Scientist: How does a nanobody grip a surface that mixes greasy helical side chains, charged groups and exposed strand backbone? That is the problem at this site on a NIPSNAP family protein from Pseudomonas gingeri.

The target sequence is: MITCHVKYVIDPYQLADFEAYSRAWIRIVERLGGTHHGYFLPSEGASNIAYCLFSFASLADYESYRHIALTDPESAALVASVMEKKFILSYERSFMRPLLP

The starting nanobody, numbered sequentially and not by an antibody scheme, is: QVQLVESGGGSVQAGGSLRLSCAASGYIFSLNVLGWFRQAPGKEREGVAALFDFFGQTYYADSVKGRFTVSLDNAKNTVYLQMNSLKPEDTALYYCAASTQWGFPDYFEKLKYYWGQGTQVTVSA

Modelled complex:
Amino acid sequence: MITCHVKYVIDPYQLADFEAYSRAWIRIVERLGGTHHGYFLPSEGASNIAYCLFSFASLADYESYRHIALTDPESAALVASVMEKKFILSYERSFMRPLLP
Amino acid sequence: QVQLVESGGGSVQAGGSLRLSCAASGYIFSLNVLGWFRQAPGKEREGVAALFDFFGQTYYADSVKGRFTVSLDNAKNTVYLQMNSLKPEDTALYYCAASTQWGFPDYFEKLKYYWGQGTQVTVSA
């Protein structure tokens, strides 16, 4: 099992748009065979940093998901929203070994 | 870590073409941006062309639009820069670059990159 960690730098004045984006990605990842562990949004502290975590059985499964996601109509709509509204300024993706209870 | 190995540089007459290659290896699944920068003597390093992984987006500097094409061979983890209609102003050291970050134009040249050693391109008048 491999876990994808994403750190987002977001526009703190567009949190509602980021929330809608995040909810849609939870559904897309689950539909395409991943296990989504959730988004973690600003609360107290930094107002512009968010995280998400999701897992696949292997990097090969992630790679297959990625290929399908690039052509998925819901994904394309979300990309267009980010490009237009710029509520995500940057992000960084890392792959981790999960250590779970 | 990520290793980047460039090839394909050389000398060419104005109006000619070159194709640069960059093979990526190591921890490549984290990469979001893969592309090319260049640095001419006495100038700052500048972005030339890039592929953004997740969304299939491309970037081209205005000075190369319509002449240069960036592409990726996923099977070989190799990014290419096809340079056509070369001009003396394109003379530079060309660097392959890769990032685990993604960002808009405001962030594109500010991202943290892994760098290749560079390959020289020289265009004679």
């Amino acid at each position: 099992m491999i876990t994808c960690h994403v750190k987002y730098v977001i526009d703190p004045y567009q949190l509602a748009d980021f929330e809608a984006y995040s909810r849609a990605w939870i559904r897309i990842v689950e539909r395409l065979g991943g296990t989504h562990h959730g988004y973690f949004l600003p609360s107290e502290g930094a107002s512009n940093i968010a995280y998400c975590l999701f897992s696949f059985a292997s990097l090969a499964d992630y790679e297959s998901y990625r290929h399908i996601a690039l052509t998925d109509p819901e994904s394309a709509a979300l990309v267009a929203s980010v490009m237009e509204k710029k509520f995500i300024l940057s992000y960084e993706r890392s792959f981790m070994r999960p250590l779970l209870p | 870590q990520v290793q980047l190995v460039e090839s394909g540089g050389g000398s060419v007459q104005a109006g000619g073409s070159l194709r640069l290659s960059c093979a990526a290896s190591g921890y490549i699944f984290s990469l979001n941006v893969l592309g090319w920068f260049r640095q001419a003597p006495g100038k700052e390093r500048e972005g030339v062309a890039a592929l953004f992984d997740f969304f299939g987006q491309t970037y081209y500097a205005d000075s190369v639009k319509g002449r240069f094409t960036v592409s990726l061979d996923n099977a070989k983890n190799t990014v290419y820069l096809q340079m056509n209609s070369l001009k003396p102003e394109d003379t530079a050291l060309y660097y392959c670059a890769a990032s685990t970050q993604w960002g808009f134009p405001d962030y594109f040249e500010k991202l943290k990159y892994y760098w290749g050693q560079g390959t020289q391109v020289t265009v004679s008048a």

Colleague: It must cover nonpolar surface while compensating polar groups for the water they lose. All structures and binding outcomes here are predictions from modeled interfaces, not measurements. Each candidate is compared with its parent, the best design up to that point.

Scientist: What does p.Trp102Phe/p.Phe104Val do in CDR3?

Colleague: It underperforms in silico, though its placement on the target is too uncertain to describe. In the parent, Trp102 lies against the target's Ser90 and Tyr91, pairing backbones with the latter, while Phe104 touches the target's Met83 and Lys86. Shrinking both may remove too much support.

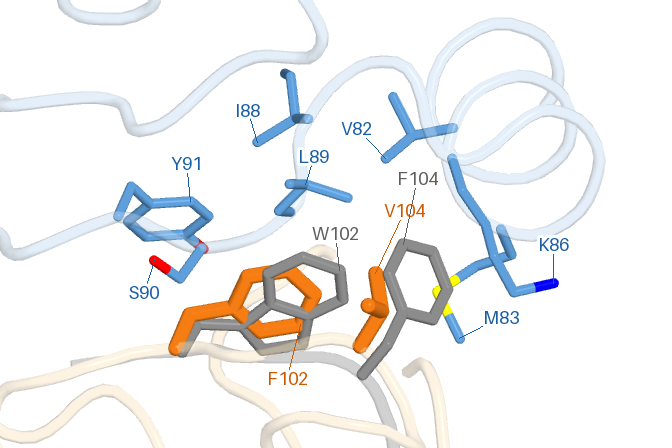
The p.Trp102Phe/p.Phe104Val sites near the target's Met83, Lys86, Ser90 and Tyr91, with old side chains gray, new ones orange and target residues blue. In every panel, a dashed line is a polar contact in that particular model; a bond that most other predictions lack is treated as absent in the text.

Scientist: And p.Phe54Met/p.Thr100Arg, in CDR2 and CDR3?

Colleague: That is predicted to improve binding, so it becomes the parent. Flexible Met54 keeps contact with the target's Trp25 and trades Arg66 for Leu70. Arg100 replaces threonine's hydrogen bond to the target's Glu92 with a salt bridge. Either mutation could be responsible.

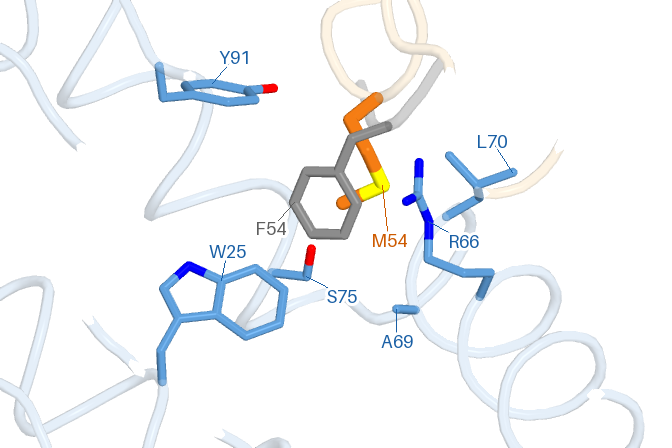
The p.Phe54Met mutation with the target's Trp25, Arg66 and Leu70.

Scientist: What about p.Phe29Val/p.Phe104Tyr?

Colleague: It outperforms the parent in silico, and both mutations carry forward. In CDR1, Val29 touches the same target residues as phenylalanine: Leu59, Tyr62, Glu63 and Phe95. Tyr104 preserves the ring's packing and adds a hydrogen bond to the backbone of the target's Ile88, a plausible but unisolated source of the gain.

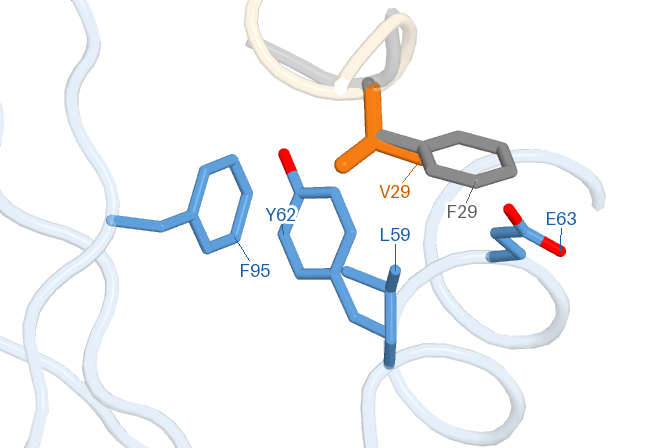
The p.Phe29Val mutation with the target's Leu59, Tyr62, Glu63 and Phe95.

Scientist: How does p.Ser30Leu in CDR1 fare?

Colleague: Predicted binding is essentially unchanged, so the parent stays. Leucine rests on the target's Phe95, as serine does, but the binder's Tyr27 and Val29 lose that contact. The larger side chain seems merely to redistribute packing.

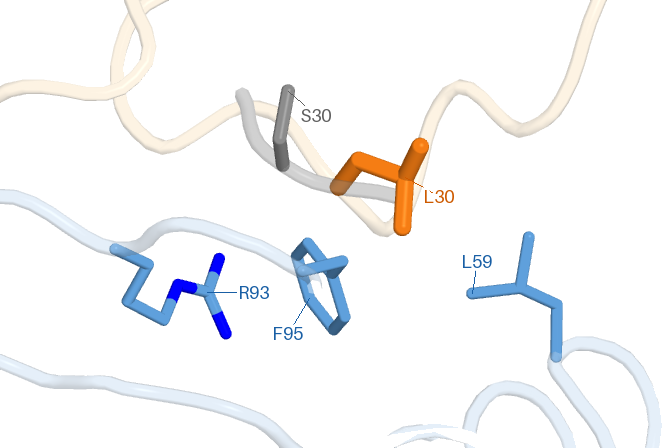
The p.Ser30Leu mutation with the target's Leu59, Arg93 and Phe95.

Scientist: What happens with p.Tyr27Arg/p.Asp53Gly?

Colleague: It is predicted to bind far worse. Arg27 gives up tyrosine's packing on the target's Ile2, Leu59 and Phe95, and Gly53 forfeits aspartate's salt bridges to the target's Arg66 and Arg93. The binder's Arg100 also loses its salt bridge. Losing nonpolar cover and charge pairing together probably explains the drop.

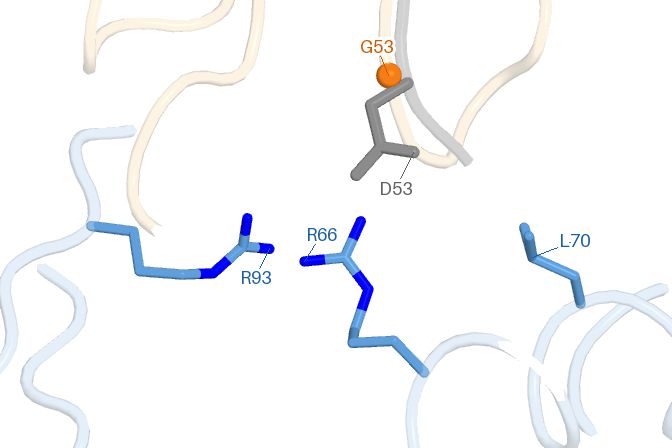
The p.Asp53Gly mutation with the target's Arg66, Leu70 and Arg93.

Scientist: And p.Val29His/p.Gly103Arg/p.Asp106Glu?

Colleague: This combination is predicted to strengthen binding and becomes the parent. His29 still packs on the target's Leu59 and Phe95, and its polar ring adds a hydrogen bond to Glu63. Arg103 settles against the target's Ser90, which glycine only grazes, while Glu106 just brushes Lys86. The binder's Met54 also shifts toward the target's Val82 and Tyr91, so the credit cannot be divided.

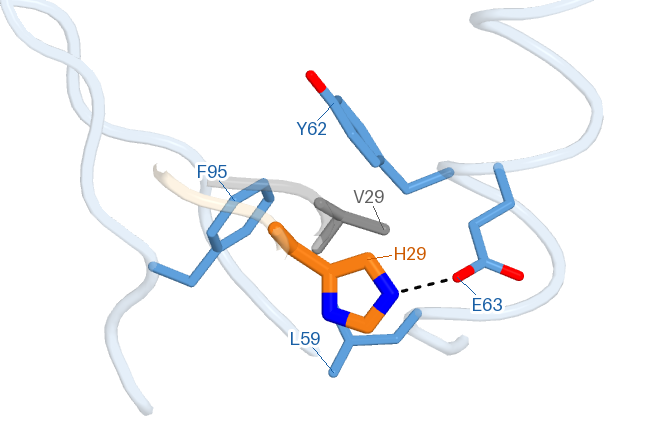
The p.Val29His mutation with the target's Leu59, Glu63 and Phe95.

Scientist: What comes of p.Arg100Thr/p.Tyr113Phe, both in CDR3?

Colleague: It performs about the same in silico and is not kept. Thr100 hydrogen-bonds to the target's Glu92 in place of the salt bridge, and neither residue at binder position 113 makes steady contact. A neutral hydrogen bond apparently serves about as well as the charge pair.

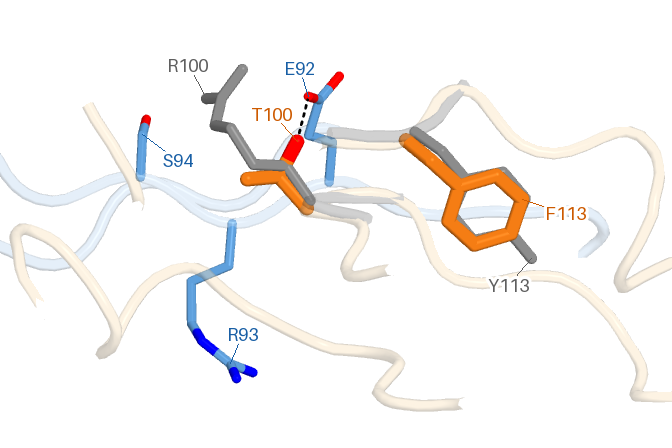
The p.Arg100Thr/p.Tyr113Phe mutations, with the target's Glu92, Arg93 and Ser94.

Scientist: How about p.Ser30Lys/p.Asn32Tyr/p.Gln57Leu?

Colleague: It is predicted to impair binding severely. Lys30 gains a hydrogen bond to the target's Ser94, Tyr32 extends asparagine's packing from the target's Tyr91 to Glu92, and Leu57 stays on the target's Met83. However, the binder's His29 loses the target's Leu59 and Glu63. The bulkier CDR1 residues may displace their own loop.

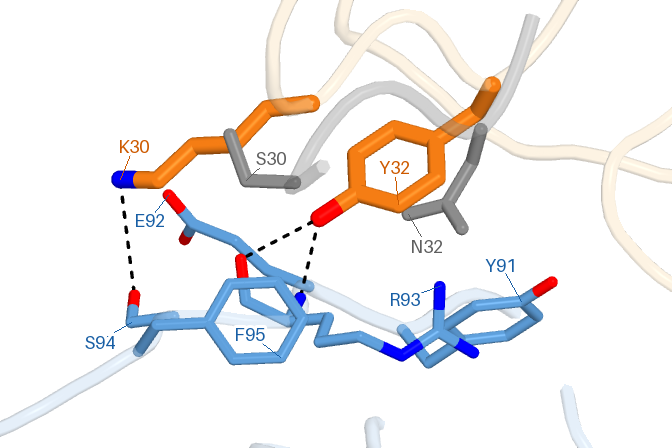
The p.Asn32Tyr/p.Ser30Lys mutations with the target's strand from Tyr91 to Phe95.

Scientist: And p.Ser30Ala/p.Tyr104Ser?

Colleague: This one underperforms badly in silico. Ala30 makes contact with the target's Phe95, a modest difference. Tyr104 covers the target's Val82, Met83, Lys86, Ile88 and Leu89, whereas serine only skims Leu89 and loses the backbone hydrogen bond. The missing ring is the likelier cause.

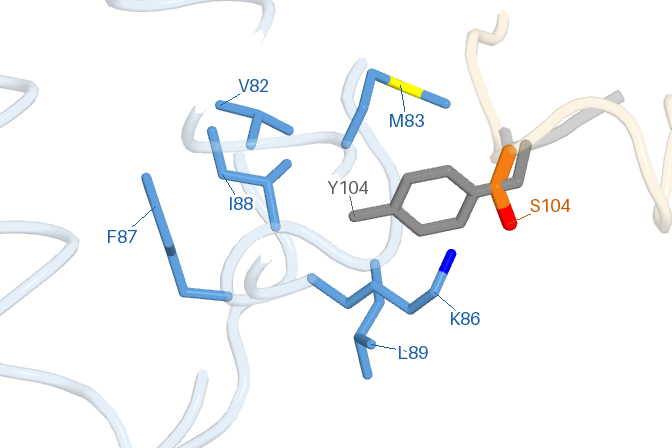
The p.Tyr104Ser mutation with the target's Val82, Met83, Lys86, Ile88 and Leu89.

Scientist: What does p.Arg100Phe do alone?

Colleague: It is predicted to weaken binding. Phenylalanine loses the salt bridge and makes only glancing contact with the target's Glu92 and its neighbors. Unlike arginine or threonine, it cannot donate a side-chain hydrogen bond to that carboxylate, which may explain the difference.

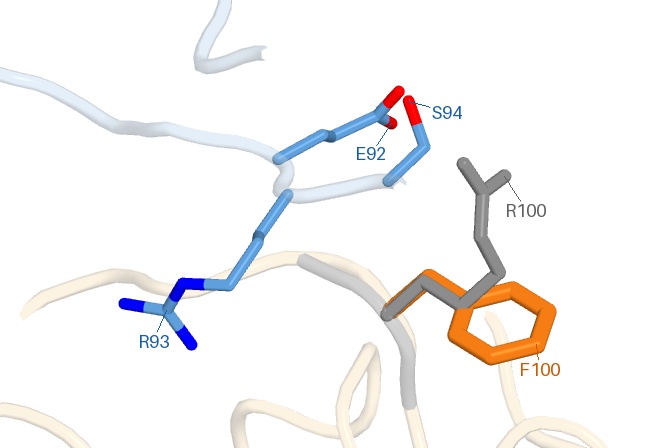
The p.Arg100Phe mutation with the target's Glu92, Arg93 and Ser94.

Scientist: What about p.Ser30Asp/p.Phe55Tyr?

Colleague: The pair is predicted to bind worse. Asp30 moves against the target's Arg93 and Phe95 without forming a salt bridge. Tyr55 keeps phenylalanine's packing on the target's Leu70 and Val79 and adds a hydrogen bond to Ser75. The binder's Arg100 loses its salt bridge, and the new polar groups may not repay the cost of shedding water.

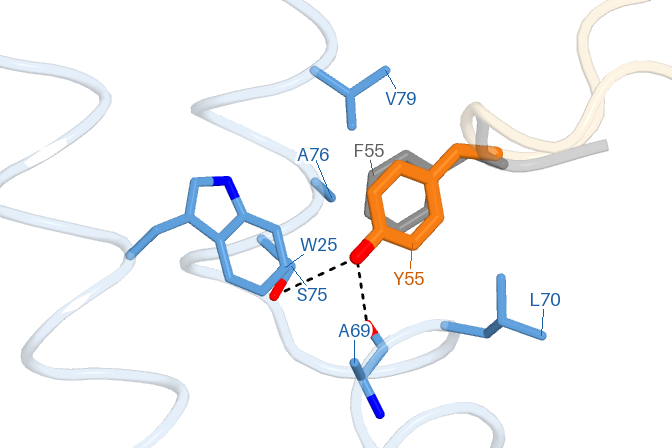
The p.Phe55Tyr mutation with the target's Leu70, Ser75 and Val79.

Scientist: And p.Leu31Arg/p.Met54Phe/p.Phe55Leu?

Colleague: It underperforms the parent in silico. Arg31 brings a positive charge near the target's Arg66, where leucine has none. Phe54 keeps the target's Val79 but loses Val82 and Tyr91, and Leu55 trades the target's Leu70 for Ala76. Repulsion and poorer packing could both contribute.

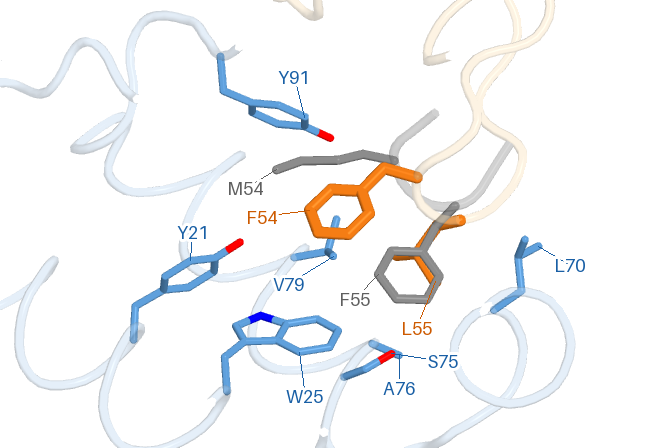
The p.Met54Phe/p.Phe55Leu mutations with the target's Leu70, Ala76, Val79 and Tyr91.

Scientist: How does p.Phe55Leu/p.Arg100Gln compare?

Colleague: It is predicted to impair binding. Leu55 retains contact with the target's Leu70 and Val79, though with a smaller side chain. Gln100 loses the salt bridge and hardly reaches the target's Glu92. Since threonine does hydrogen-bond there, geometry seems to matter along with polarity, although leucine may share the blame.

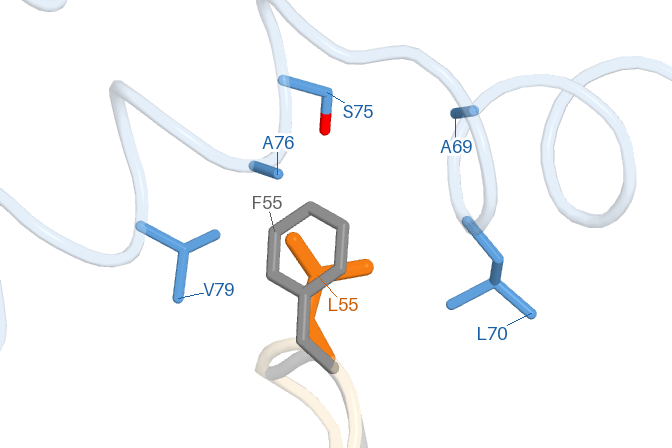
The p.Phe55Leu mutation with the target's Leu70 and Val79.

Scientist: What about p.Asp53Asn in CDR2?

Colleague: The prediction is that it weakens binding. Asparagine has nearly aspartate's shape but no charge. The salt bridges to the target's Arg66 and Arg93 disappear, along with a hydrogen bond to Tyr91, leaving a backbone hydrogen bond to Arg66. This suggests that a carboxylate suits the spot, though CDR1 contacts also rearrange.

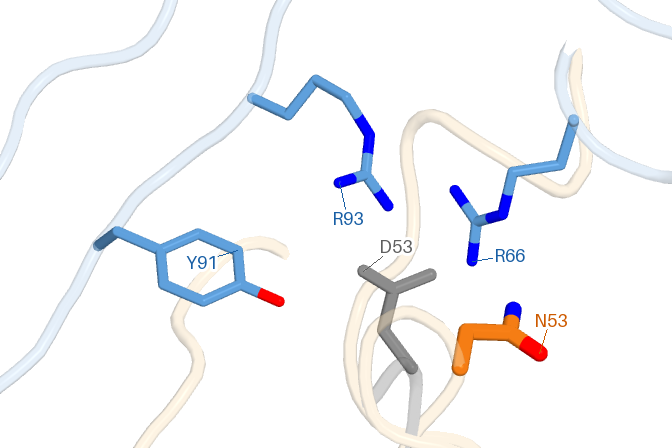
The p.Asp53Asn mutation with the target's Arg66, Tyr91 and Arg93.

Scientist: And p.Tyr104Gln?

Colleague: It is predicted to bind worse. Glutamine hydrogen-bonds to the backbones of the target's Val82 and Ile88, but of tyrosine's broad packing only the Lys86 contact remains. Hydrogen bonds apparently cannot replace a ring across this largely nonpolar patch.

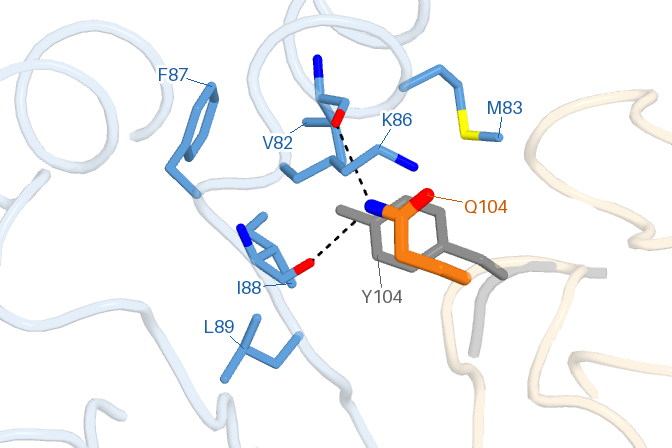
The p.Tyr104Gln mutation with the target's Val82, Met83, Lys86 and Ile88.

Scientist: What does p.Asp53Ser/p.Phe55Met give?

Colleague: Predicted binding is about level, so the parent stays. Ser53 loses the salt bridges but hydrogen-bonds to the target's Arg66. Met55 trades the target's Leu70 for Tyr91, while the binder's Met54 moves toward the target's Arg66. This repacking may offset the lost charge, so aspartate is not indispensable in every setting.

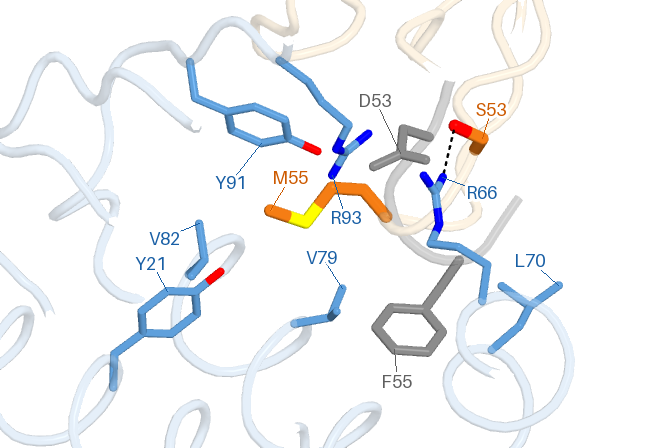
The p.Phe55Met/p.Asp53Ser mutations with the target's Arg66, Leu70, Val79 and Tyr91.

Scientist: And p.Asn32Leu in CDR1?

Colleague: It is predicted to improve binding and is kept. Asparagine touches the target's Tyr91 and hydrogen-bonds to Arg93; leucine gives up that bond but packs along Tyr91, Glu92 and Arg93. The binder's Asp53 gains contacts with the target's Arg66 and Tyr91, while Arg100 loses its salt bridge. A compact hydrocarbon probably fits the nonpolar parts of these strand residues, without tyrosine's bulk.

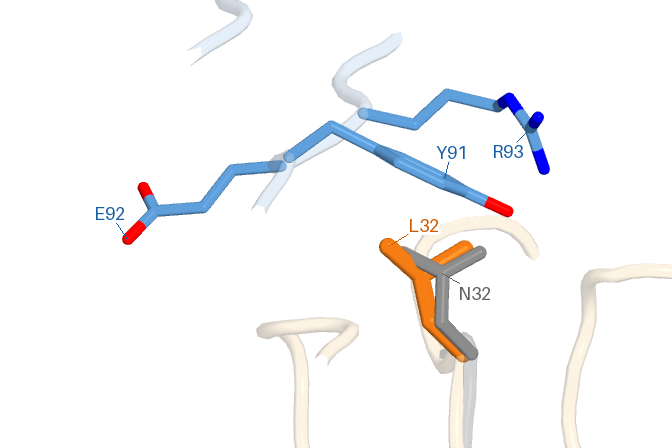
The p.Asn32Leu mutation with the target's Tyr91, Glu92 and Arg93.

Scientist: Which design is best overall?

Colleague: That last candidate, which carries p.Phe29His/p.Asn32Leu/p.Phe54Met/p.Thr100Arg/p.Gly103Arg/p.Phe104Tyr/p.Asp106Glu relative to the start. It is predicted to bind far better than the starting nanobody, with a confidently modeled interface.

Its sequence is: QVQLVESGGGSVQAGGSLRLSCAASGYIHSLLVLGWFRQAPGKEREGVAALFDMFGQTYYADSVKGRFTVSLDNAKNTVYLQMNSLKPEDTALYYCAASRQWRYPEYFEKLKYYWGQGTQVTVSA

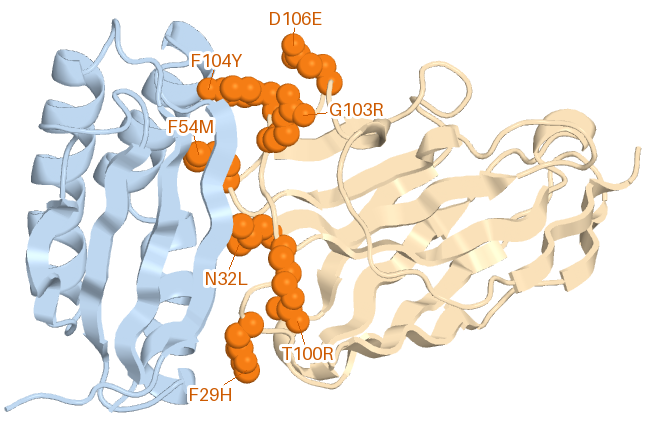
The final complex, with the target pale blue, the binder pale orange and side chains that differ from the start as orange spheres.

Scientist: So what does this target want from a binder?

Colleague: The predictions favor broad packing with well-placed polar partners. Binder position 104 suits an aromatic ring, with tyrosine covering the target's Val82, Met83 and Leu89 and hydrogen-bonding to the Ile88 backbone. Trp102 pairs with the target's strand at Tyr91, and Leu32 packs along that strand. Asp53 complements the target's Arg66 and Arg93, although serine is tolerated alongside Met55. Nonpolar Met54 and Phe55 cover the target's helices, and His29 combines packing with a hydrogen bond to the target's Glu63. Binder position 100 accepts arginine or threonine, and its salt bridge appears dispensable.

The predictions disfavor replacing the ring at binder position 104, asparagine at 53 and phenylalanine at 100. Combined mutations also caution against crowding CDR1 or putting positive charge near the target's Arg66. A new hydrogen bond seems worth little when it costs the packing around it.